Designing a nanobody against a Ferroplasma DUF2175 family protein

Target, a DUF2175 family protein from Ferroplasma sp.: MEYGCYVCNKIIKTGEKFTFTKEGPVHMDCFVAAERKKVPEGKAEYLRNLSMILDYELTMLVSLLSLKSEDKETSELIRRRINAIEKQAGETTGLIYNL

Starting nanobody, numbered sequentially along the chain: QVQLQESGGGLVQPGGSLRLSCAASGDIDSIVAMGWYRQSPGKQRELVATILSWEETDHVYSVKGRFTISRENAKNAWYLQMNSLKPEDTGVYYCHAFSYSEGSSWGQGTQVTVSS

A model of the two together, with the target as the first chain:
């Protein structure tokens, strides 16, 4: 099942950076742009910093999802790293969403 | 892979209540969002409510003032309590889980019909 971004209403494609809020799935760039419109001017720098962190987290997530290994120990480590970064990206998303 | 099993749909009069349940099995540790979508006649499938994995276990919030979503981590289950039902709530309700690695997982859908 394909997702539509709740900001731009376009399908989120494989390999694109996206996240999830209570409003549903959303492209990373669409999410940041939408949140920038509602954030007070005094918090603009904080939003910029959180957005850079989210970008790094989602970039790593996409990279790890494409990484393959036939070695069982390496494959299990990759899985654990994916799970950890998913949680971190979710927490960063929540911080941005609640500014 | 995540497998989802729904229950609790049915026929109810306006003003009535239903509680939908979803049980998850399989790769449940990868789920980052869990919740419910619905598809009303003649409309696109729409998000009803979702709980994000980084939220607290007992996180419950009202959607549209009449629906409450909750989860029970010990059973890998989540619920949609629907109160004060109206005819426009009629549709097929799908439980939903999301992970970045697998994308969306859907239940089979359960029919909710609100009719006089």
């Amino acid at each position: 099942m394909e997702y539509g971004c709740y900001v731009c209403n376009k399908i989120i494609k494989t390999g694109e950076k996206f996240t999830f809020t209570k409003e549903g799935p959303v492209h990373m760039d669409c999410f940041v742009a939408a949140e920038r419109k509602k954030v007070p001017e005094g918090k603009a720098e904080y939003l910029r910093n959180l957005s850079m962190i989210l970008d790094y987290e989602l970039t790593m997530l996409v990279s790890l999802l494409s990484l393959k290994s036939e070695d069982k120990e390496t494959s299990e480590l990759i899985r654990r790293r994916i799970n950890a970064i998913e949680k971190q990206a979710g927490e960063t998303t929540g911080l941005i969403y609640n500014l | 892979q995540v497998q989802l099993q729904e229950s609790g749909g049915g026929l109810v009069q306006p003003g009535g209540s239903l509680r939908l349940s979803c049980a998850a099995s399989g790769d449940i540790d990868s789920i980052v969002a869990m919740g419910w979508y619905r598809q009303s006649p003649g409309k696109q499938r729409e998000l009803v409510a979702t709980i994000l994995s980084w939220e607290e276990t007992d996180h419950v919030y009202s959607v549209k003032g009449r629906f409450t979503i909750s989860r029970e981590n010990a059973k890998n289950a989540w619920y949609l309590q629907m109160n004060s039902l109206k005819p426009e709530d009629t549709g097929v309700y799908y439980c939903h889980a999301f992970s970045y690695s697998e994308g969306s997982s859907w239940g089979q859908g359960t029919q909710v019909t609100v009719s006089s």

Every structure and binding outcome here is computed, and none is measured.

Variant 1. In this model, Phe98→Val in CDR3 appears to leave the binder worse at binding the target. Phe98 rests against target Tyr3, Phe18 and Phe20, whereas the variant cannot be placed with confidence. Valine is probably too short to reach this aromatic cluster. The starting design remains the baseline.

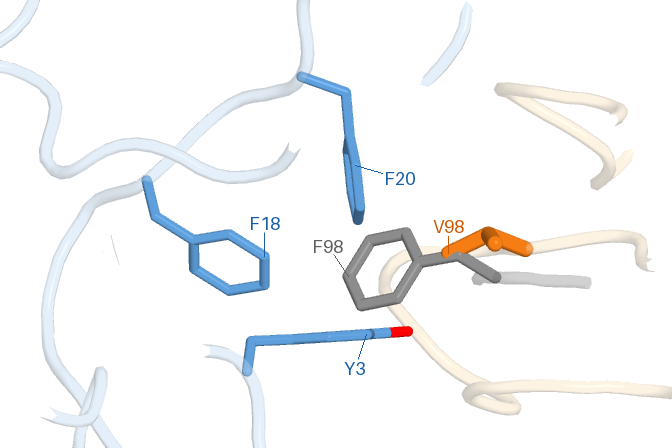
Phe98→Val beside target Tyr3, Phe18 and Phe20, with the old side chain gray, the new one orange and target residues blue. In every panel, a dashed line is a polar contact in that particular model; the text counts only contacts that most of the models share.

Variant 2. Introducing Glu55→Trp in CDR2 and Phe98→Met greatly increases predicted affinity. Glu55 only grazes target Lys22, while Trp55 lies against target Thr21, Thr93, Gly94 and Tyr97 and hydrogen-bonds to the Gly90 backbone. Met98 keeps target Tyr3 and Phe20 and trades Phe18 for Pro25. Broader packing may explain the gain, though neither replacement is tested alone. This becomes the baseline.

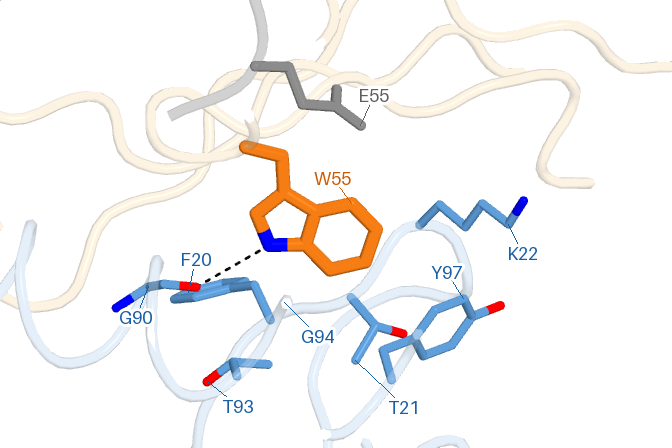
Glu55→Trp with target Thr21, Lys22, Gly90, Thr93, Gly94 and Tyr97.

Variant 3. The Leu52→Tyr variant, altered in CDR2, is predicted to bind far less tightly than the baseline. Tyrosine adds hydrogen bonds to the backbone of target Thr21 and Lys22, but binder Trp55 loses its contacts with target Thr21, Gly90 and Gly94. The larger ring seems to unseat its neighbor, and it is dropped.

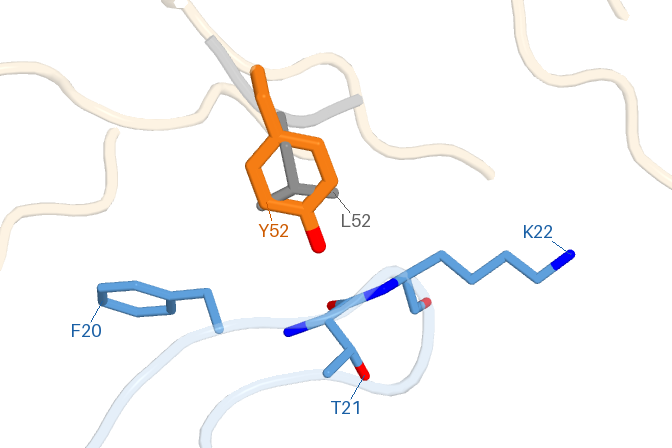
Leu52→Tyr with target Phe20, Thr21 and Lys22.

Variant 4. Asp27→Ile and Asp29→Glu in CDR1, with Met98→Leu and Ser99→Asn in CDR3, appear to leave the modelled binder much worse at binding. No reliable pose emerges. In the baseline, Asp27 forms a salt bridge with target Arg79, Asp29 makes only glancing contacts, Met98 packs against the target, and the Ser99 backbone bonds to target Tyr3. Isoleucine cannot keep the salt bridge, but no single cause can be identified. None is kept.

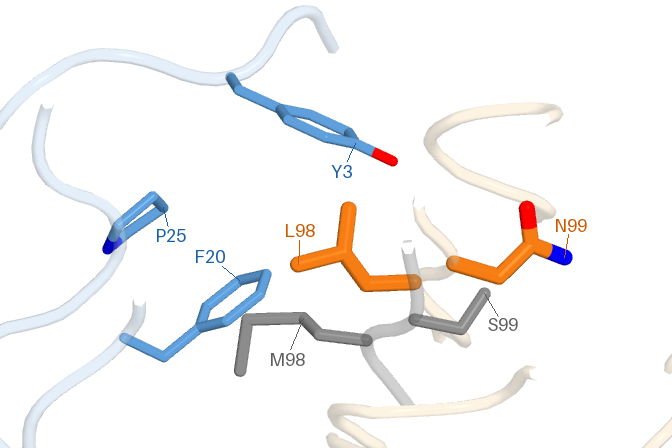
Met98→Leu and Ser99→Asn with target Tyr3, Phe20 and Pro25.

Variant 5. Introducing Ser30→Arg in CDR1 lowers predicted affinity. The serine has no consistent partner, whereas arginine brings a positive charge close to target Arg79, so repulsion is a likely cause. Binder Tyr100 also loses touch with target Leu58. The baseline stands.

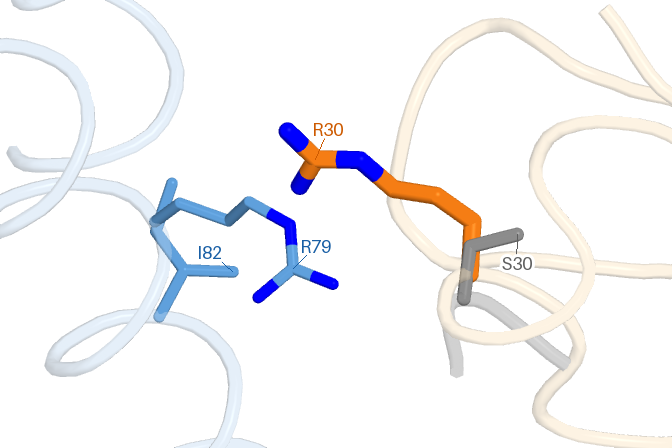
Ser30→Arg with target Arg79 and Ile82.

Variant 6. The Leu52→Pro variant is expected to bind far more tightly than the baseline. Proline still touches target Phe20 and Thr21, though not Lys22, and binder Trp54 gains a hydrogen bond to the target Phe20 backbone. The compact, rigid ring may shape CDR2 to fit, outweighing the loss of the salt bridge from binder Asp27 to target Arg79. This is the new baseline.

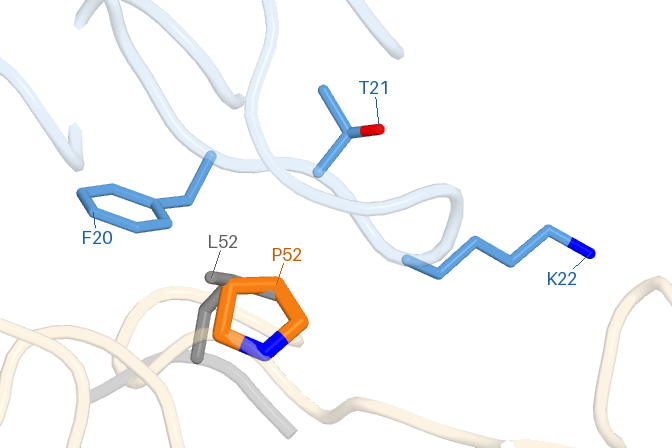
Leu52→Pro with target Phe20, Thr21 and Lys22.

Variant 7. In the model, Trp54→Val in CDR2 with Tyr100→Val in CDR3 leaves the binder far worse at binding, with no dependable pose. Trp54 covers target Thr21 and helical Gly90, Thr93, Gly94 and Tyr97. Tyr100 spans target Phe18, Phe20, Leu58, Leu61 and Glu86 and hydrogen-bonds to Thr19. Valines probably cannot fill these spaces, although the two effects are not separated. Both aromatics stay.

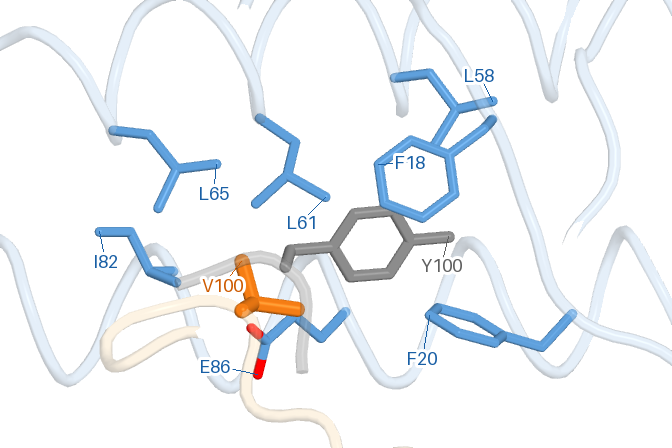
Tyr100→Val, overlaid on the earlier pose, with target Phe18, Phe20, Leu58, Leu61 and Glu86.

Variant 8. Introducing Pro52→Glu sharply reduces predicted affinity and leaves the binder's placement uncertain. Proline sits against target Phe20 and Thr21, where a flexible, charged side chain would likely be costly to bury. Pro52 is retained.

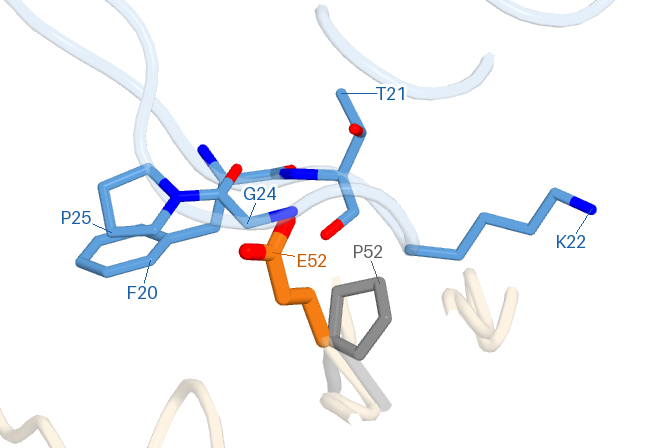
Pro52→Glu, overlaid on the earlier pose, with target Phe20, Thr21 and Lys22.

Variant 9. The variant with Ile28→Val in CDR1 and Met98→Phe is predicted to bind less tightly than the baseline. Neither residue at 28 makes lasting contact. Phe98 adds target Phe18 to Tyr3 and Phe20, but binder Ser99 loses its backbone bond to target Tyr3, and binder Tyr100 leaves target Phe20. The stiffer ring may disturb its neighbors, though an indirect effect of Val28 is possible. Neither is carried forward.

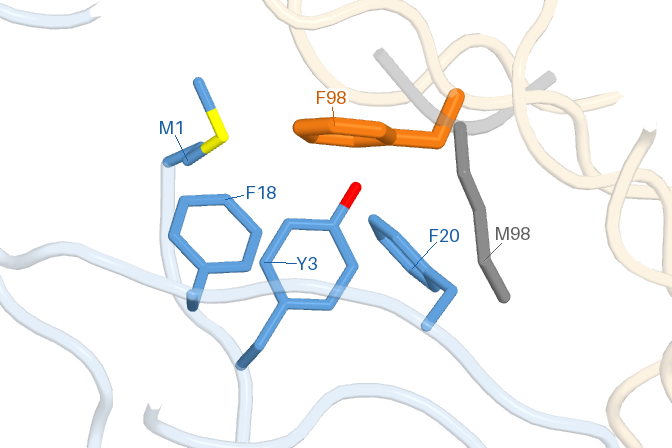
Met98→Phe with target Met1, Tyr3, Phe18 and Phe20.

Variant 10. In this model, Val32→Ala in CDR1, Trp55→Glu, and Glu102→Leu and Gly103→Ser in CDR3 appear to improve binding. Ala32 keeps target Phe20 but releases Glu86. Glu55 exchanges tryptophan's packing on target Lys22 and Tyr97 for a salt bridge with Lys22. Positions 102 and 103 previously have no stable contacts. Now Leu102 nestles against target Tyr3, Ile12, Lys13, Thr14 and Phe18, and the Ser103 backbone bonds to target Tyr3. The added hydrophobic contact plausibly helps, but credit belongs to the set, which becomes the baseline.

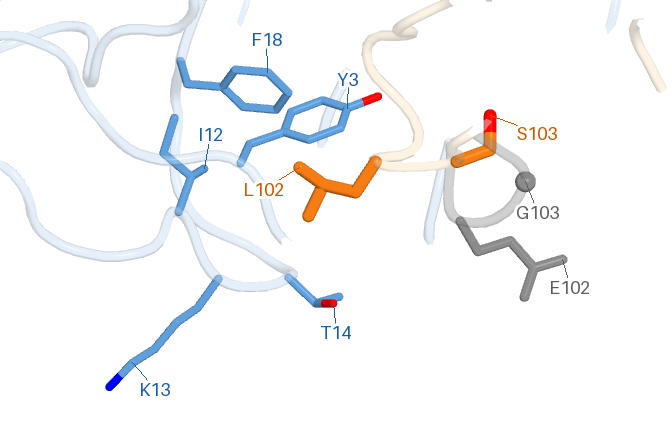
Glu102→Leu and Gly103→Ser, with the old binder overlaid on the new pose, near target Tyr3, Ile12, Lys13, Thr14 and Phe18.

Variant 11. Introducing Ser103→Asn leaves predicted affinity about unchanged. Both residues bond to target Tyr3 through their backbone, which probably explains the tolerance, although binder Leu102 slips off target Ile12. Ser103 stays.

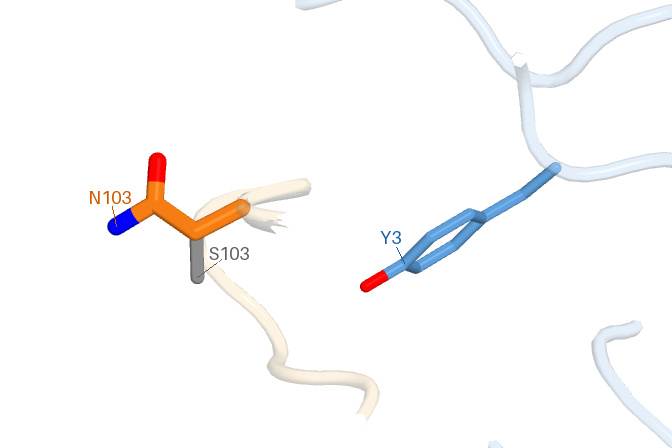
Ser103→Asn with target Tyr3.

Variant 12. The variant combining Thr50→Tyr, Pro52→Ser and Glu55→Phe in CDR2 with Tyr100→Lys is expected to bind far less tightly, and it adopts a different pose. Tyr50 meets target Tyr3 and Phe20 instead of Lys22, and Ser52 retains only target Phe20. Phe55 gives up the salt bridge and occupies much of Tyr100's former site, while Lys100 bonds to target Asn83 and Glu86. These contacts apparently fail to compensate for the original arrangement. The baseline is unchanged.

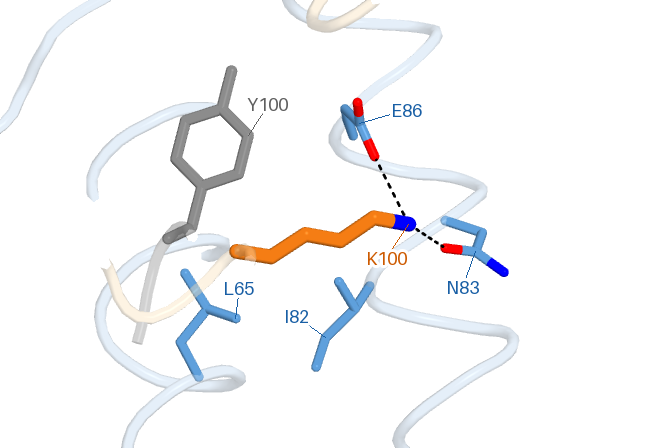
Tyr100→Lys, with the old binder overlaid on the new pose, near target Leu65, Ile82, Asn83 and Glu86.

Variant 13. As modelled, Tyr100→Phe leaves the binder no better or worse at binding. Phenylalanine loses the hydrogen bond to target Thr19 and the contact with Leu58, yet still packs against target Phe18, Thr19, Phe20, Leu61 and Glu86. The ring therefore seems to matter more than the hydroxyl. Tyr100 remains in the baseline.

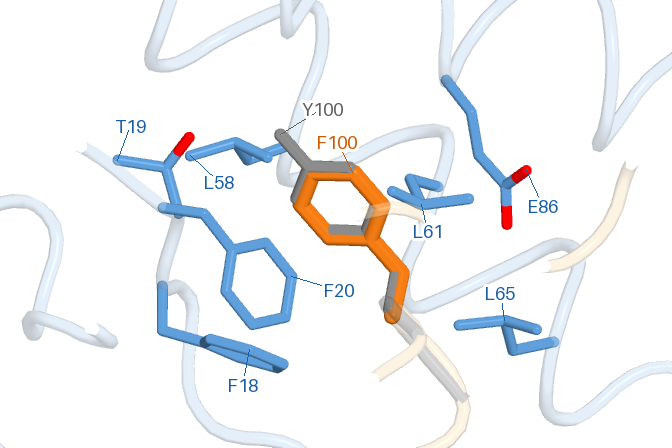
Tyr100→Phe with target Phe18, Thr19, Phe20, Leu58, Leu61 and Glu86.

Variant 14. Introducing Pro52→Leu and Trp54→Asn greatly decreases predicted affinity. Leu52 keeps target Phe20 and Thr21 but loses Lys22. Asn54 merely brushes target Gly90 and Glu91, in place of tryptophan's broad packing and its bond to the Phe20 backbone. Binder Glu55 also loses its salt bridge. Both replacements may contribute, and both are discarded.

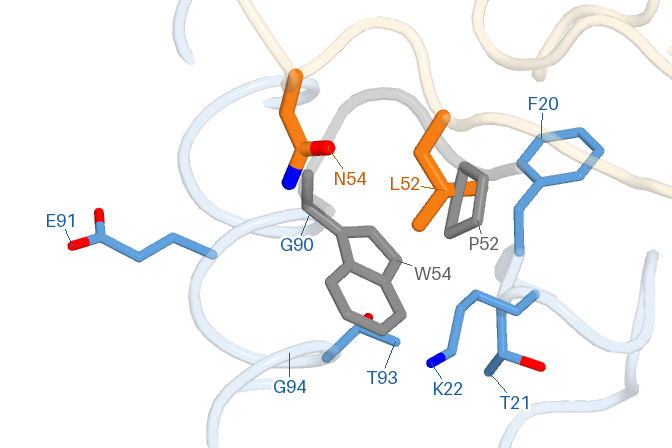
Trp54→Asn and Pro52→Leu with target Phe20, Thr21, Lys22, Gly90, Glu91, Thr93 and Gly94.

Variant 15. The Ser99→Asn variant is predicted to bind about as tightly as the baseline. Its backbone hydrogen bond to target Tyr3 persists. This suggests that the other replacements drive the loss in variant 4, although that baseline is different. Ser99 is kept.

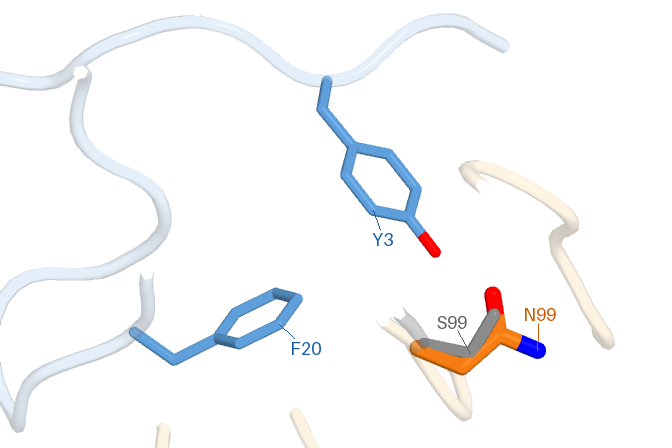
Ser99→Asn with target Tyr3 and Phe20.

Variant 16. In this model, Pro52→Asn appears to make binding much worse. Asparagine only skims target Phe20, Thr21 and Lys22, where proline packs closely. Binder Trp54 loses target Tyr97, and binder Glu55 loses its salt bridge to target Lys22, again suggesting that proline organizes CDR2. The baseline stands.

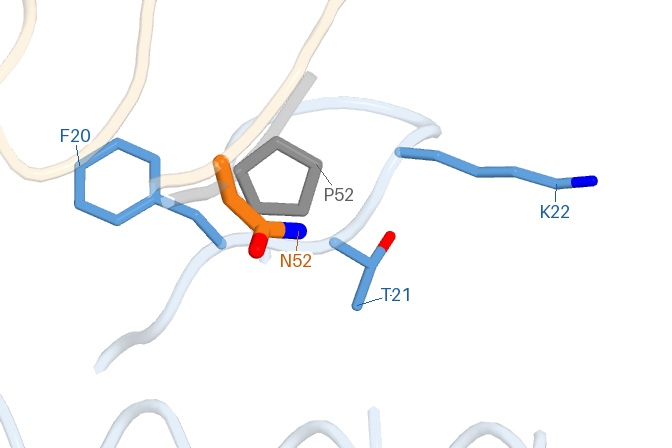
Pro52→Asn with target Phe20, Thr21 and Lys22.

The best design overall is variant 10, which has a confidently modelled interface and is predicted to bind far better than the start. It carries Val32→Ala, Leu52→Pro, Phe98→Met, Glu102→Leu and Gly103→Ser, with position 55 back at glutamate.

Final sequence: QVQLQESGGGLVQPGGSLRLSCAASGDIDSIAAMGWYRQSPGKQRELVATIPSWEETDHVYSVKGRFTISRENAKNAWYLQMNSLKPEDTGVYYCHAMSYSLSSSWGQGTQVTVSS

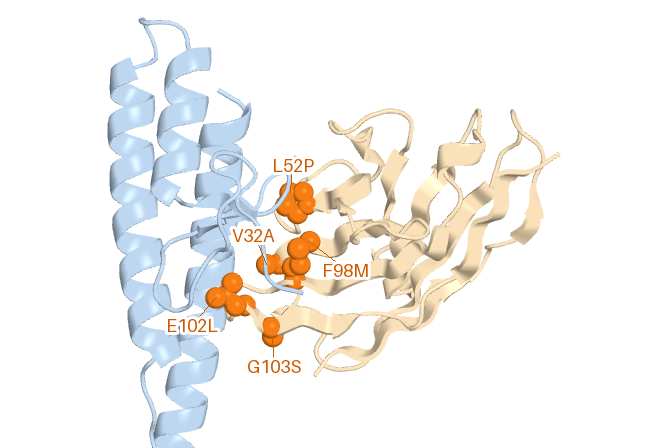
The final complex, with the target pale blue, the binder pale orange and side chains that differ from the start as orange spheres.

The predictions favor a binder that grips the target's Phe18–Phe20 strand and the following loop with both CDR2 and CDR3. In CDR2, they favor compact, nonpolar proline at 52 and a broad tryptophan at 54 against the target helix from Gly90 to Tyr97. Glutamate at 55 can pair with target Lys22, though tryptophan there also appears in an improved design.

In CDR3, they favor flexible methionine at 98 against target Tyr3 and Phe20, and tyrosine or phenylalanine at 100 between the target's strand and helices. Hydrophobic leucine at 102 appears to suit the patch by target Ile12 and Phe18, although it is never tested alone. Binder positions 99 and 103 contact the target through their backbone and accept serine or asparagine.

The predictions disfavor bulky, charged or polar replacements at binder position 52, valine at 98, and positive charge near target Arg79. Combinations that remove the aromatic ring at binder position 54 or 100 also fare poorly.